The starting design is an antibody Fv modelled against an AB hydrolase-1 domain-containing protein from Vanilla planifolia. Every structure here is a prediction, and every verdict on binding is computed from those structures rather than measured.

Target sequence: MEAEAISHRMAEVNGIKLHVAEKGEGPVVLFVHGFPDLWYTWRHQIVCLADRGYNAVAPDLRGYGDSDVPSELAAYSILHIVGDLVALIDSLGQDKATRKLKLHSVHHKKKKKKKP

Starting design: VH: QVQLVESGGGLVKPGGSLRLSCVSSGFTLKYHFMSWVRQAPGGGLEWVANINAGSSRTYYVDSVKGRFTSSRDNTKNSLFLQLNSLRAEDTGIYYCTRVDDDYMNWGQGTLVTVSS VL: DVVLTQSPLSLPVILGQPASISCRSSQSVLDPLGQNTLNWFQQRPGQSPRRLIYKASNRASGVPERFSGSGSGTDFTLEISRVEAEDVGIYYCMQMQLRSSTFGQGTKVEIK

Here is the predicted structure of the unmutated complex.
């Protein structure tokens, strides 16, 4: 029942297609996974933040999950990953109900119990 | 409780085939990065294959490329490793593992013996 | 390809004393996000391996504080501040990445 509340779409940004899990309306909170996870690691935080009036957004990074998988190893640099995230944020800003972006980034211990 | 149970090992002649299974419980298989690791008798650990979360993309150590194929069936919570063209050096205990950023689970292993 | 070289391969230890194991990589094991991909595992006789340390320095859940990891890039160390009898076993370093992974040779830890 609650699992059907999280929306999934493909975003074409920065020259690739990224799978994006999202829920809610309001200021954007971007959740970024690391190796070896997916958007799924943020599933509880997505619901929690959406219930508190945020637009919670969690992409699969390039090479992960349902996102595109470039064949060249050079396509997996930090600059490509950051470029994907910046382009995704920009695409969300183009639909603006709000100009504010709150980032819950990959922490050293990104998958902790609770997020503010 | 996360559990991983390997099966399908046995004695086989060089050039033969085996199909290993790993049945999982306590988590949703499709969202997790999985790996196969083997250990020769009296020897060290060797990575064999990675199976990415979400997609069925797989990566193999060079010594088994073209001979081994891994797949998953998320509806049965099962991971498979097809071992073809087996060689004596493939003898060992084969483990499946679930790999998360901060957690890793191992099965008990299944023994593959390749002998004339 | 990444090659991990452990030293020593055999480590006799004294209960209550510190112990240290080195792991050297043939090339940097930083991922594209700048994180160390180096793990440490313990394998007790007859058991499956278990992870002690991930990302070079983070203790896995349930791992005693006497275990610590350090290092970056190519040179890594696992330390046991006070060896206990239960610490006997084989210790492996491993780099773990999306497309490939590599183990070190293992270090057998035994009580003198």
């Amino acid at each position: 029942m609650e699992a059907e509340a999280i929306s999934h779409r493909m975003a074409e940004v920065n020259g690739i297609k990224l799978h994006v899990a999202e829920k809610g309306e309001g200021p954007v909170v971007l959740f970024v996974h690391g190796f070896p996870d997916l958007w799924y690691t943020w599933r509880h935080q997505i619901v929690c933040l959406a219930d508190r009036g945020y637009n919670a957004v969690a992409p699969d990074l390039r090479g992960y999950g349902d996102s595109d998988v470039p064949s060249e190893l050079a396509a997996y640099s930090i600059l490509h990953i950051v470029g994907d995230l910046v382009a995704l944020i920009d695409s969300l800003g183009q639909d603006k109900a709000t100009r504010k972006l709150k980032l819950h980034s990959v922490h050293h211990k990104k998958k902790k119990k609770k997020k503010p | 409780q996360v559990q991983l149970v390997e099966s399908g090992g046995g004695l086989v002649k060089p050039g033969g085939s085996l199909r290993l299974s790993c049945v999982s419980s306590g988590f949703t298989l499709k969202y997790h990065f999985m790996s196969w690791v083997r250990q020769a008798p009296g020897g060290g650990l060797e990575w064999v294959a990675n199976i990415n979360a979400g997609s069925s993309r797989t990566y193999y150590v060079d010594s088994v490329k073209g001979r081994f194929t891994s797949s998953r069936d998320n509806t049965k919570n099962s991971l498979f490793l097809q071992l073809n063209s087996l060689r004596a050096e493939d003898t060992g205990i084969y483990y499946c593992t679930r790999v998360d950023d901060d957690y890793m689970n191992w099965g008990q292993g299944t023994l593959v013996t390749v002998s004339s | 390809d990444v090659v991990l070289t452990q030293s020593p391969l055999s480590l006799p230890v004294i209960l209550g004393q510190p112990a240290s194991i080195s792991c050297r990589s043939s090339q940097s094991v930083l991922d594209p996000l700048g994180q160390n991909t180096l793990n440490w595992f313990q394998q007790r006789p007859g058991q499956s391996p278990r992870r002690l340390i991930y990302k070079a320095s983070n203790r896995a859940s349930g791992v005693p504080e006497r275990f610590s990891g350090s290092g970056s890039g190519t040179d890594f160390t696992l330390e046991i501040s006070r060896v206990e009898a239960e610490d006997v076993g084989i210790y492996y370093c491993m780099q773990m990445q999306l497309r490939s992974s590599t183990f070190g040779q293992g270090t057998k830890v035994e009580i003198k």

Residues are numbered sequentially along each chain. The target's Phe35 and Pro36 lie among VH Phe33, VH Val99, VL Met96 and VL Leu98. Nearby, VH Tyr31 rests against target Trp39 and Tyr40, while VL Pro32, Leu33 and Arg99 reach the target's surface from Pro70 to Ile81. Each variant is compared with the parent sequence, meaning the best design so far.

Changing VH Asp100 to Thr, in CDR-H3, is predicted to be advantageous. The aspartate sits close to target Asp37, pairing two negative charges. Threonine is neutral and only grazes target Pro36 and Asp37, so the gain probably comes from relieving repulsion. This variant becomes the parent sequence.

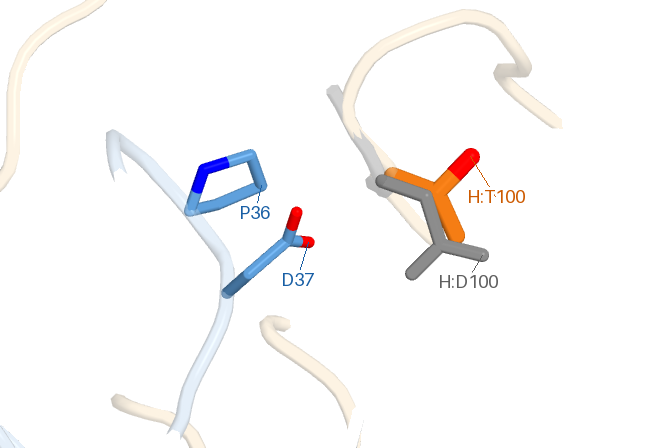
VH Asp100 to Thr is shown with the old side chain in gray, the new one in orange, and target Pro36 and Asp37 in blue. Here and below, any dashes link polar atoms that lie close in one sampled model; the text counts only contacts that most of the models share.

VL Met96 to Trp, in CDR-L3, is far inferior by the score. Both side chains lie against target Phe35. Elsewhere, VL Arg99 loses contact with target Leu73, while VH Tyr31 regains target Trp39. A bulky, rigid indole may fit this site less well than flexible methionine, which stays.

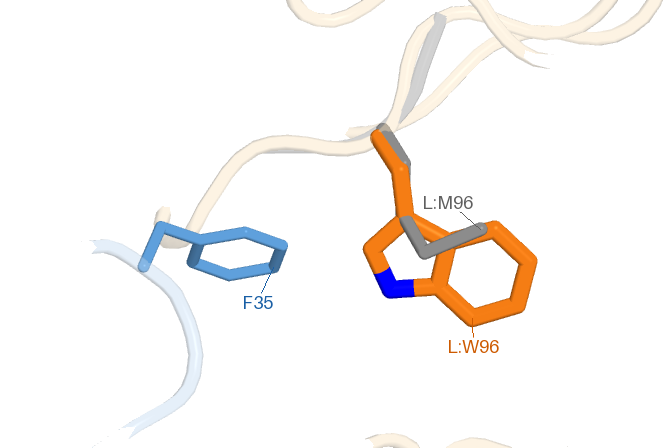
VL Met96 to Trp is shown beside target Phe35.

VL Asn58 to Asp, in CDR-L2, is predicted to be tolerated, with no real gain. In the parent sequence, the asparagine merely brushes target Lys109. The pose shifts in the variant, and aspartate finds no lasting partner, so a nearby opposite charge does not guarantee a salt bridge. The substitution is not kept.

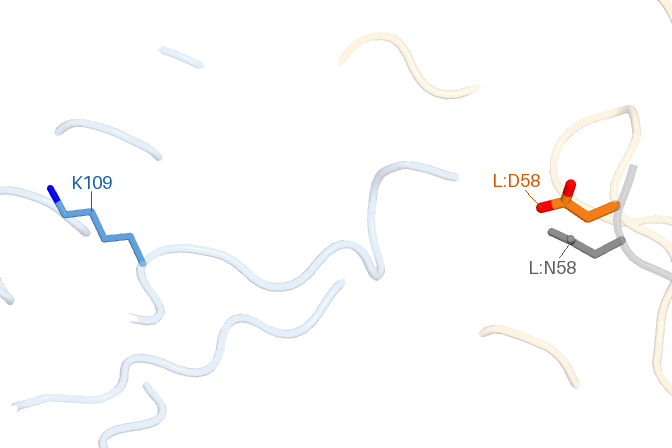
VL Asn58 to Asp is shown with target Lys109.

Substituting VH Tyr103 to Leu, in CDR-H3, leaves the score about level. Neither residue holds a steady contact with the target, which may explain the indifference. VH Tyr31 picks up target Trp39, but the parent sequence remains as it is.

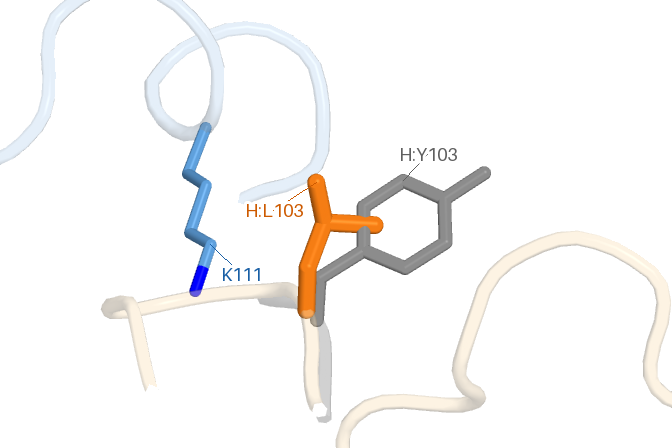
VH Tyr103 to Leu is shown with target Lys111.

The variant carrying VH His32 to Met, in CDR-H1, is superior by the score. Histidine has no consistent partner, whereas methionine lays its nonpolar side chain against target Tyr40. VH Tyr31 also gains contact with target Trp39, VH Arg57 hydrogen-bonds to the backbone of target Gly65, and the VH Asp101 backbone bonds to target Asp37. The new packing may help seat the neighbouring loops. Met32 joins Thr100 in the parent sequence.

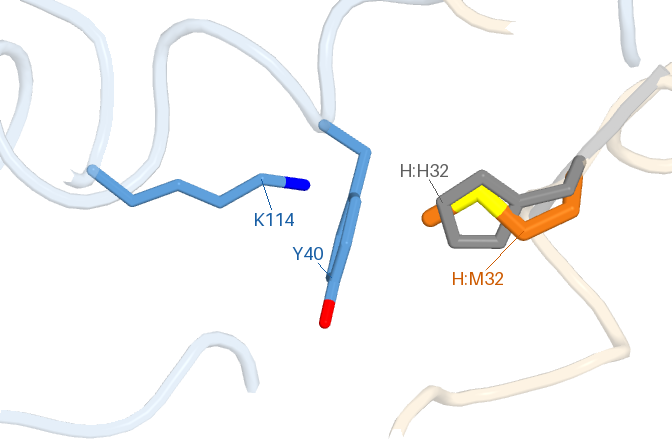
VH His32 to Met is shown with target Tyr40 and Lys114.

In CDR-H2, VH Arg57 to Leu is predicted to be tolerated. Leucine preserves the packing against target Val69, but its side chain cannot hydrogen-bond to the backbone of target Gly65. Since the score hardly moves, that bond seems dispensable. Arginine stays.

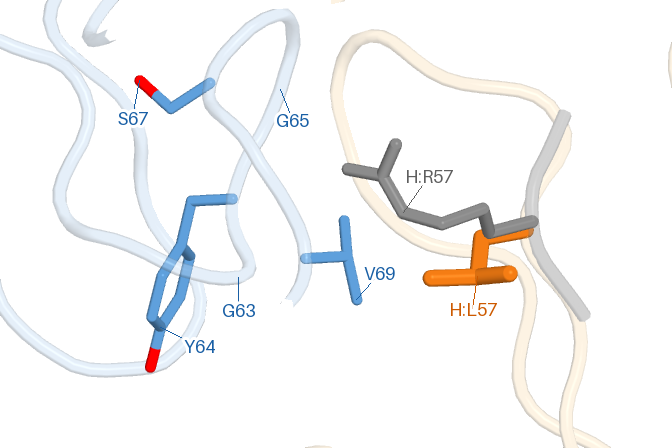
VH Arg57 to Leu is shown by the target loop containing Gly65 and Val69.

VL Leu33 to Val, in CDR-L1, is neutral by the score. Leucine now only skims target Ile78, and valine settles against it more fully. Exchanging one aliphatic side chain for another brings no clear benefit here, and the parent sequence is unchanged.

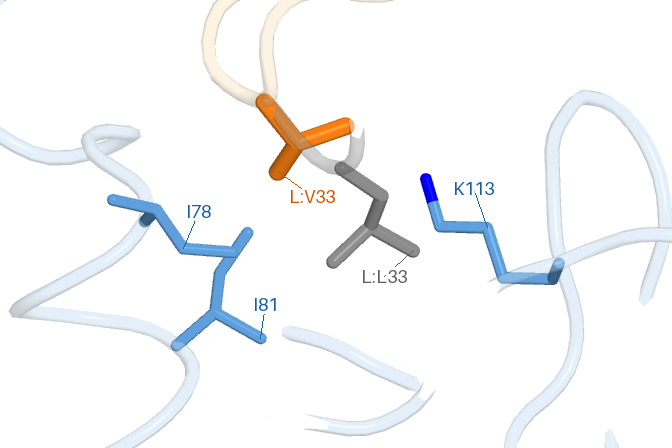
VL Leu33 to Val is shown near target Ile78 and Ile81.

Changing VH Tyr31 to Leu, in CDR-H1, is predicted to be severely damaging. Tyrosine spans target Trp39 and Tyr40, while leucine reaches only Tyr40. A broad ring probably covers this aromatic pair in a way that a branched aliphatic group cannot. Tyrosine is retained.

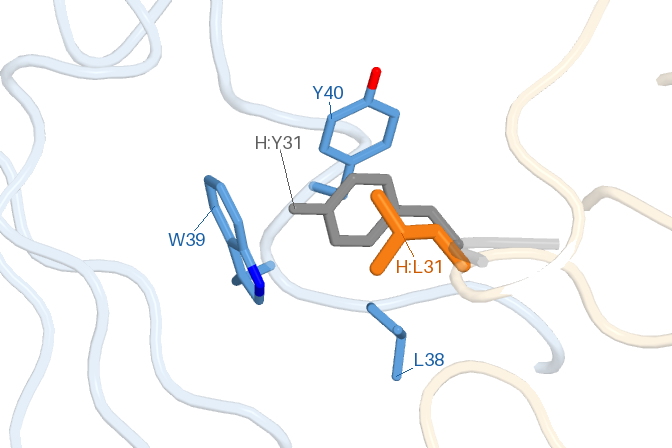
VH Tyr31 to Leu is shown with target Leu38, Trp39 and Tyr40.

With VH Asp101 to Tyr, in CDR-H3, the score is essentially unchanged. Packing moves from target Val106 to target Asp37 and Lys109, and the hydrogen bond to Asp37 persists. That bond uses the binder's backbone, which may be why such different side chains serve equally well. The parent sequence keeps aspartate.

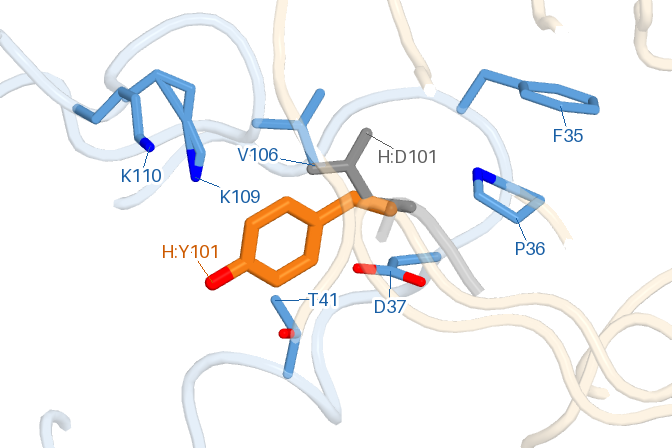
VH Asp101 to Tyr is shown among target residues including Asp37, Val106 and Lys109.

VL Leu98 to Pro, in CDR-L3, gives a variant that is greatly inferior by the score. Leucine touches both Phe35 and Tyr64 of the target, but proline keeps only Phe35. Its shorter reach is a likely cause, and its ring may also constrain the loop unfavorably. The variant is dropped.

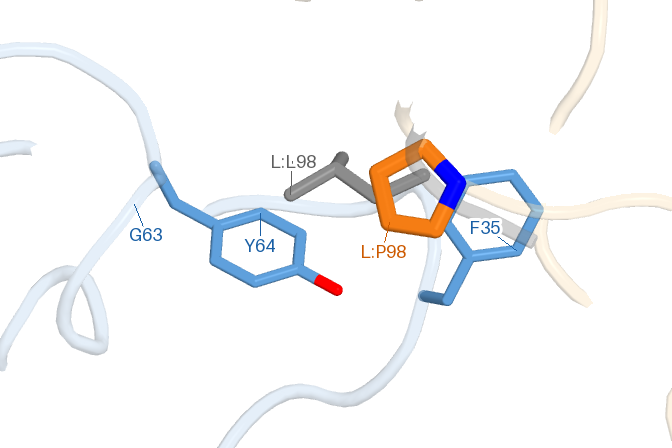
VL Leu98 to Pro is shown with target Phe35 and Tyr64.

VH Tyr31 to Val is predicted to be highly damaging. Like leucine, valine holds target Tyr40 and loses Trp39. The hydrogen bonds from VH Arg57 to target Gly65 and from VH Asp101 to target Asp37 also disappear. Both replacements suggest that hydrophobicity alone is not enough here, and tyrosine again stays.

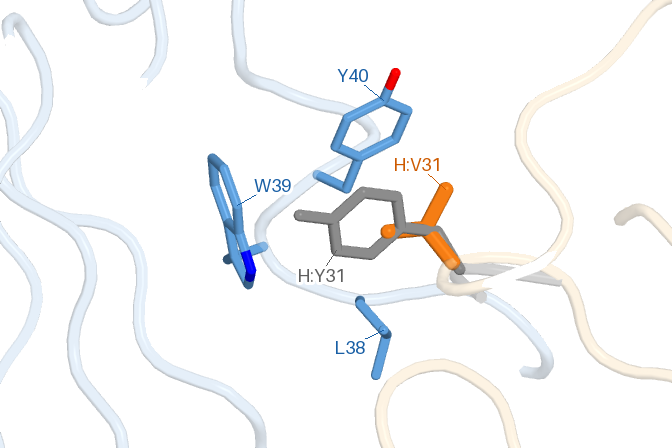
VH Tyr31 to Val is shown beside target Leu38, Trp39 and Tyr40.

By the score, VH Gly54 to Arg, in CDR-H2, is far inferior. Glycine makes only glancing contact with target Leu38, Gly65 and Asp66. Arginine presses against the first two and forms a salt bridge with the third, while VL Pro32 gains target Ser77. These added contacts do not explain the result. The loop may need glycine's small size or backbone freedom, and the parent sequence retains it.

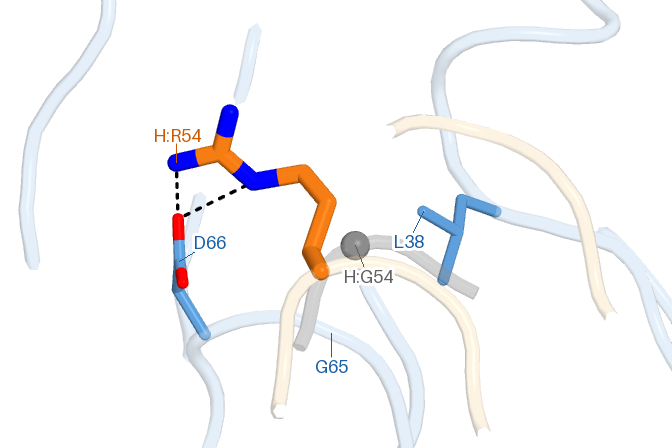
VH Gly54 to Arg is shown with target Leu38, Gly65 and Asp66.

In CDR-H3, VH Val99 to Tyr is predicted to be damaging. Valine sits against target Pro36, yet the larger tyrosine scarcely meets it. There may be too little room for a ring to take up a useful position, and the substitution is set aside.

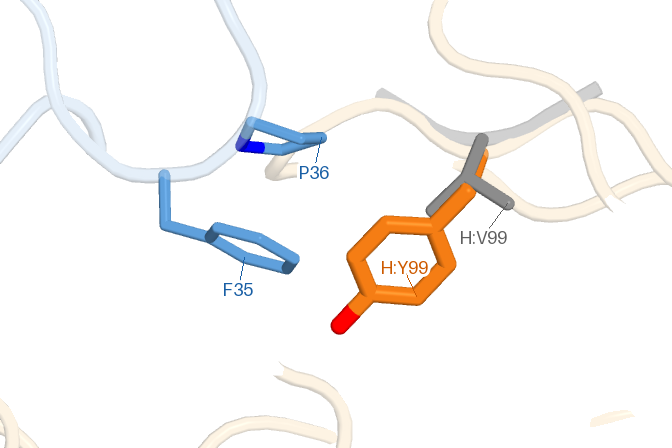
VH Val99 to Tyr is shown near target Phe35 and Pro36.

VH Arg57 to Asp scores on a par with the parent sequence. Aspartate loses the hydrogen bond to target Gly65 and most of the contact with target Val69. New contacts from VH Ser55 to target Gly65 and from VL Lys55 to target His107 may compensate. Even charge reversal appears tolerated here, though it is not carried forward.

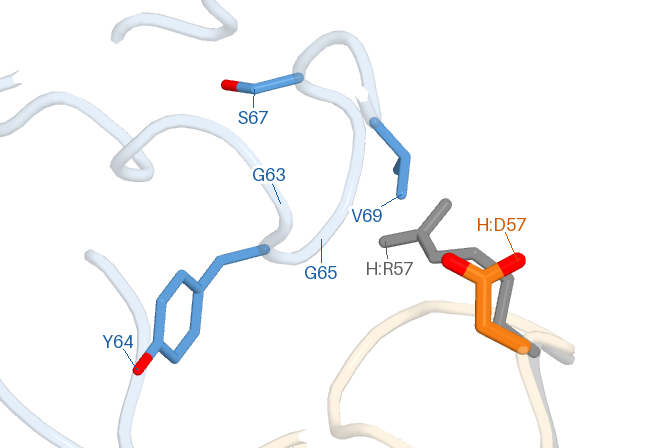
VH Arg57 to Asp is shown by the target loop containing Gly65 and Val69.

VH Val99 to Ser is superior by the score and enters the parent sequence. Serine has only a faint contact with target Pro36, where valine packs against it, so the contacts do not account for the gain. Read alongside the tyrosine variant, the result suggests that a small side chain matters more here than packing on the proline.

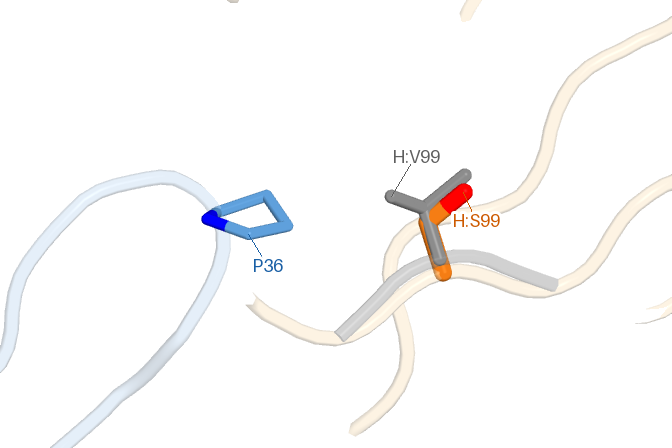
VH Val99 to Ser is shown beside target Pro36.

The best design overall combines three VH substitutions: His32 to Met, Val99 to Ser and Asp100 to Thr. It is far superior to the starting design by the score, and its interface is predicted with confidence.

Final design: VH: QVQLVESGGGLVKPGGSLRLSCVSSGFTLKYMFMSWVRQAPGGGLEWVANINAGSSRTYYVDSVKGRFTSSRDNTKNSLFLQLNSLRAEDTGIYYCTRSTDDYMNWGQGTLVTVSS VL: DVVLTQSPLSLPVILGQPASISCRSSQSVLDPLGQNTLNWFQQRPGQSPRRLIYKASNRASGVPERFSGSGSGTDFTLEISRVEAEDVGIYYCMQMQLRSSTFGQGTKVEIK

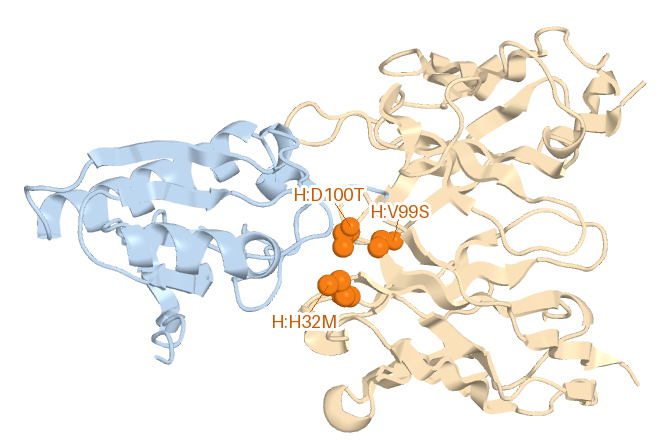
The final complex is shown with the target in pale blue, the binder in pale orange, and the side chains that differ from the start as orange spheres.

Against this target, the predictions favor a binder that covers two aromatic patches. Target Trp39 and Tyr40 are best served by a broad ring at VH Tyr31 and a flexible nonpolar side chain at VH Met32, with VH Thr28 hydrogen-bonding to Tyr40. Target Phe35 is met by flexible VL Met96, by VL Leu98, which also reaches target Tyr64, and by VH Phe33. VL Arg99 adds hydrogen bonds to target Tyr76 and the backbone of target Pro70 and Ser71. The roles of VH Thr28, VH Phe33 and VL Arg99 rest on modelled contacts alone, as no variant tests them.

Near target Pro36 and Asp37, the predictions prefer small, neutral, polar residues at VH 99 and 100. They show little preference among the side chains tried at VH 57, 101 and 103 or VL 33 and 58. They argue against a negative charge at VH 100, bulky rings at VH 99 or VL 96, smaller aliphatic residues at VH 31, proline at VL 98, and arginine in place of VH Gly54, even though it offers a salt bridge.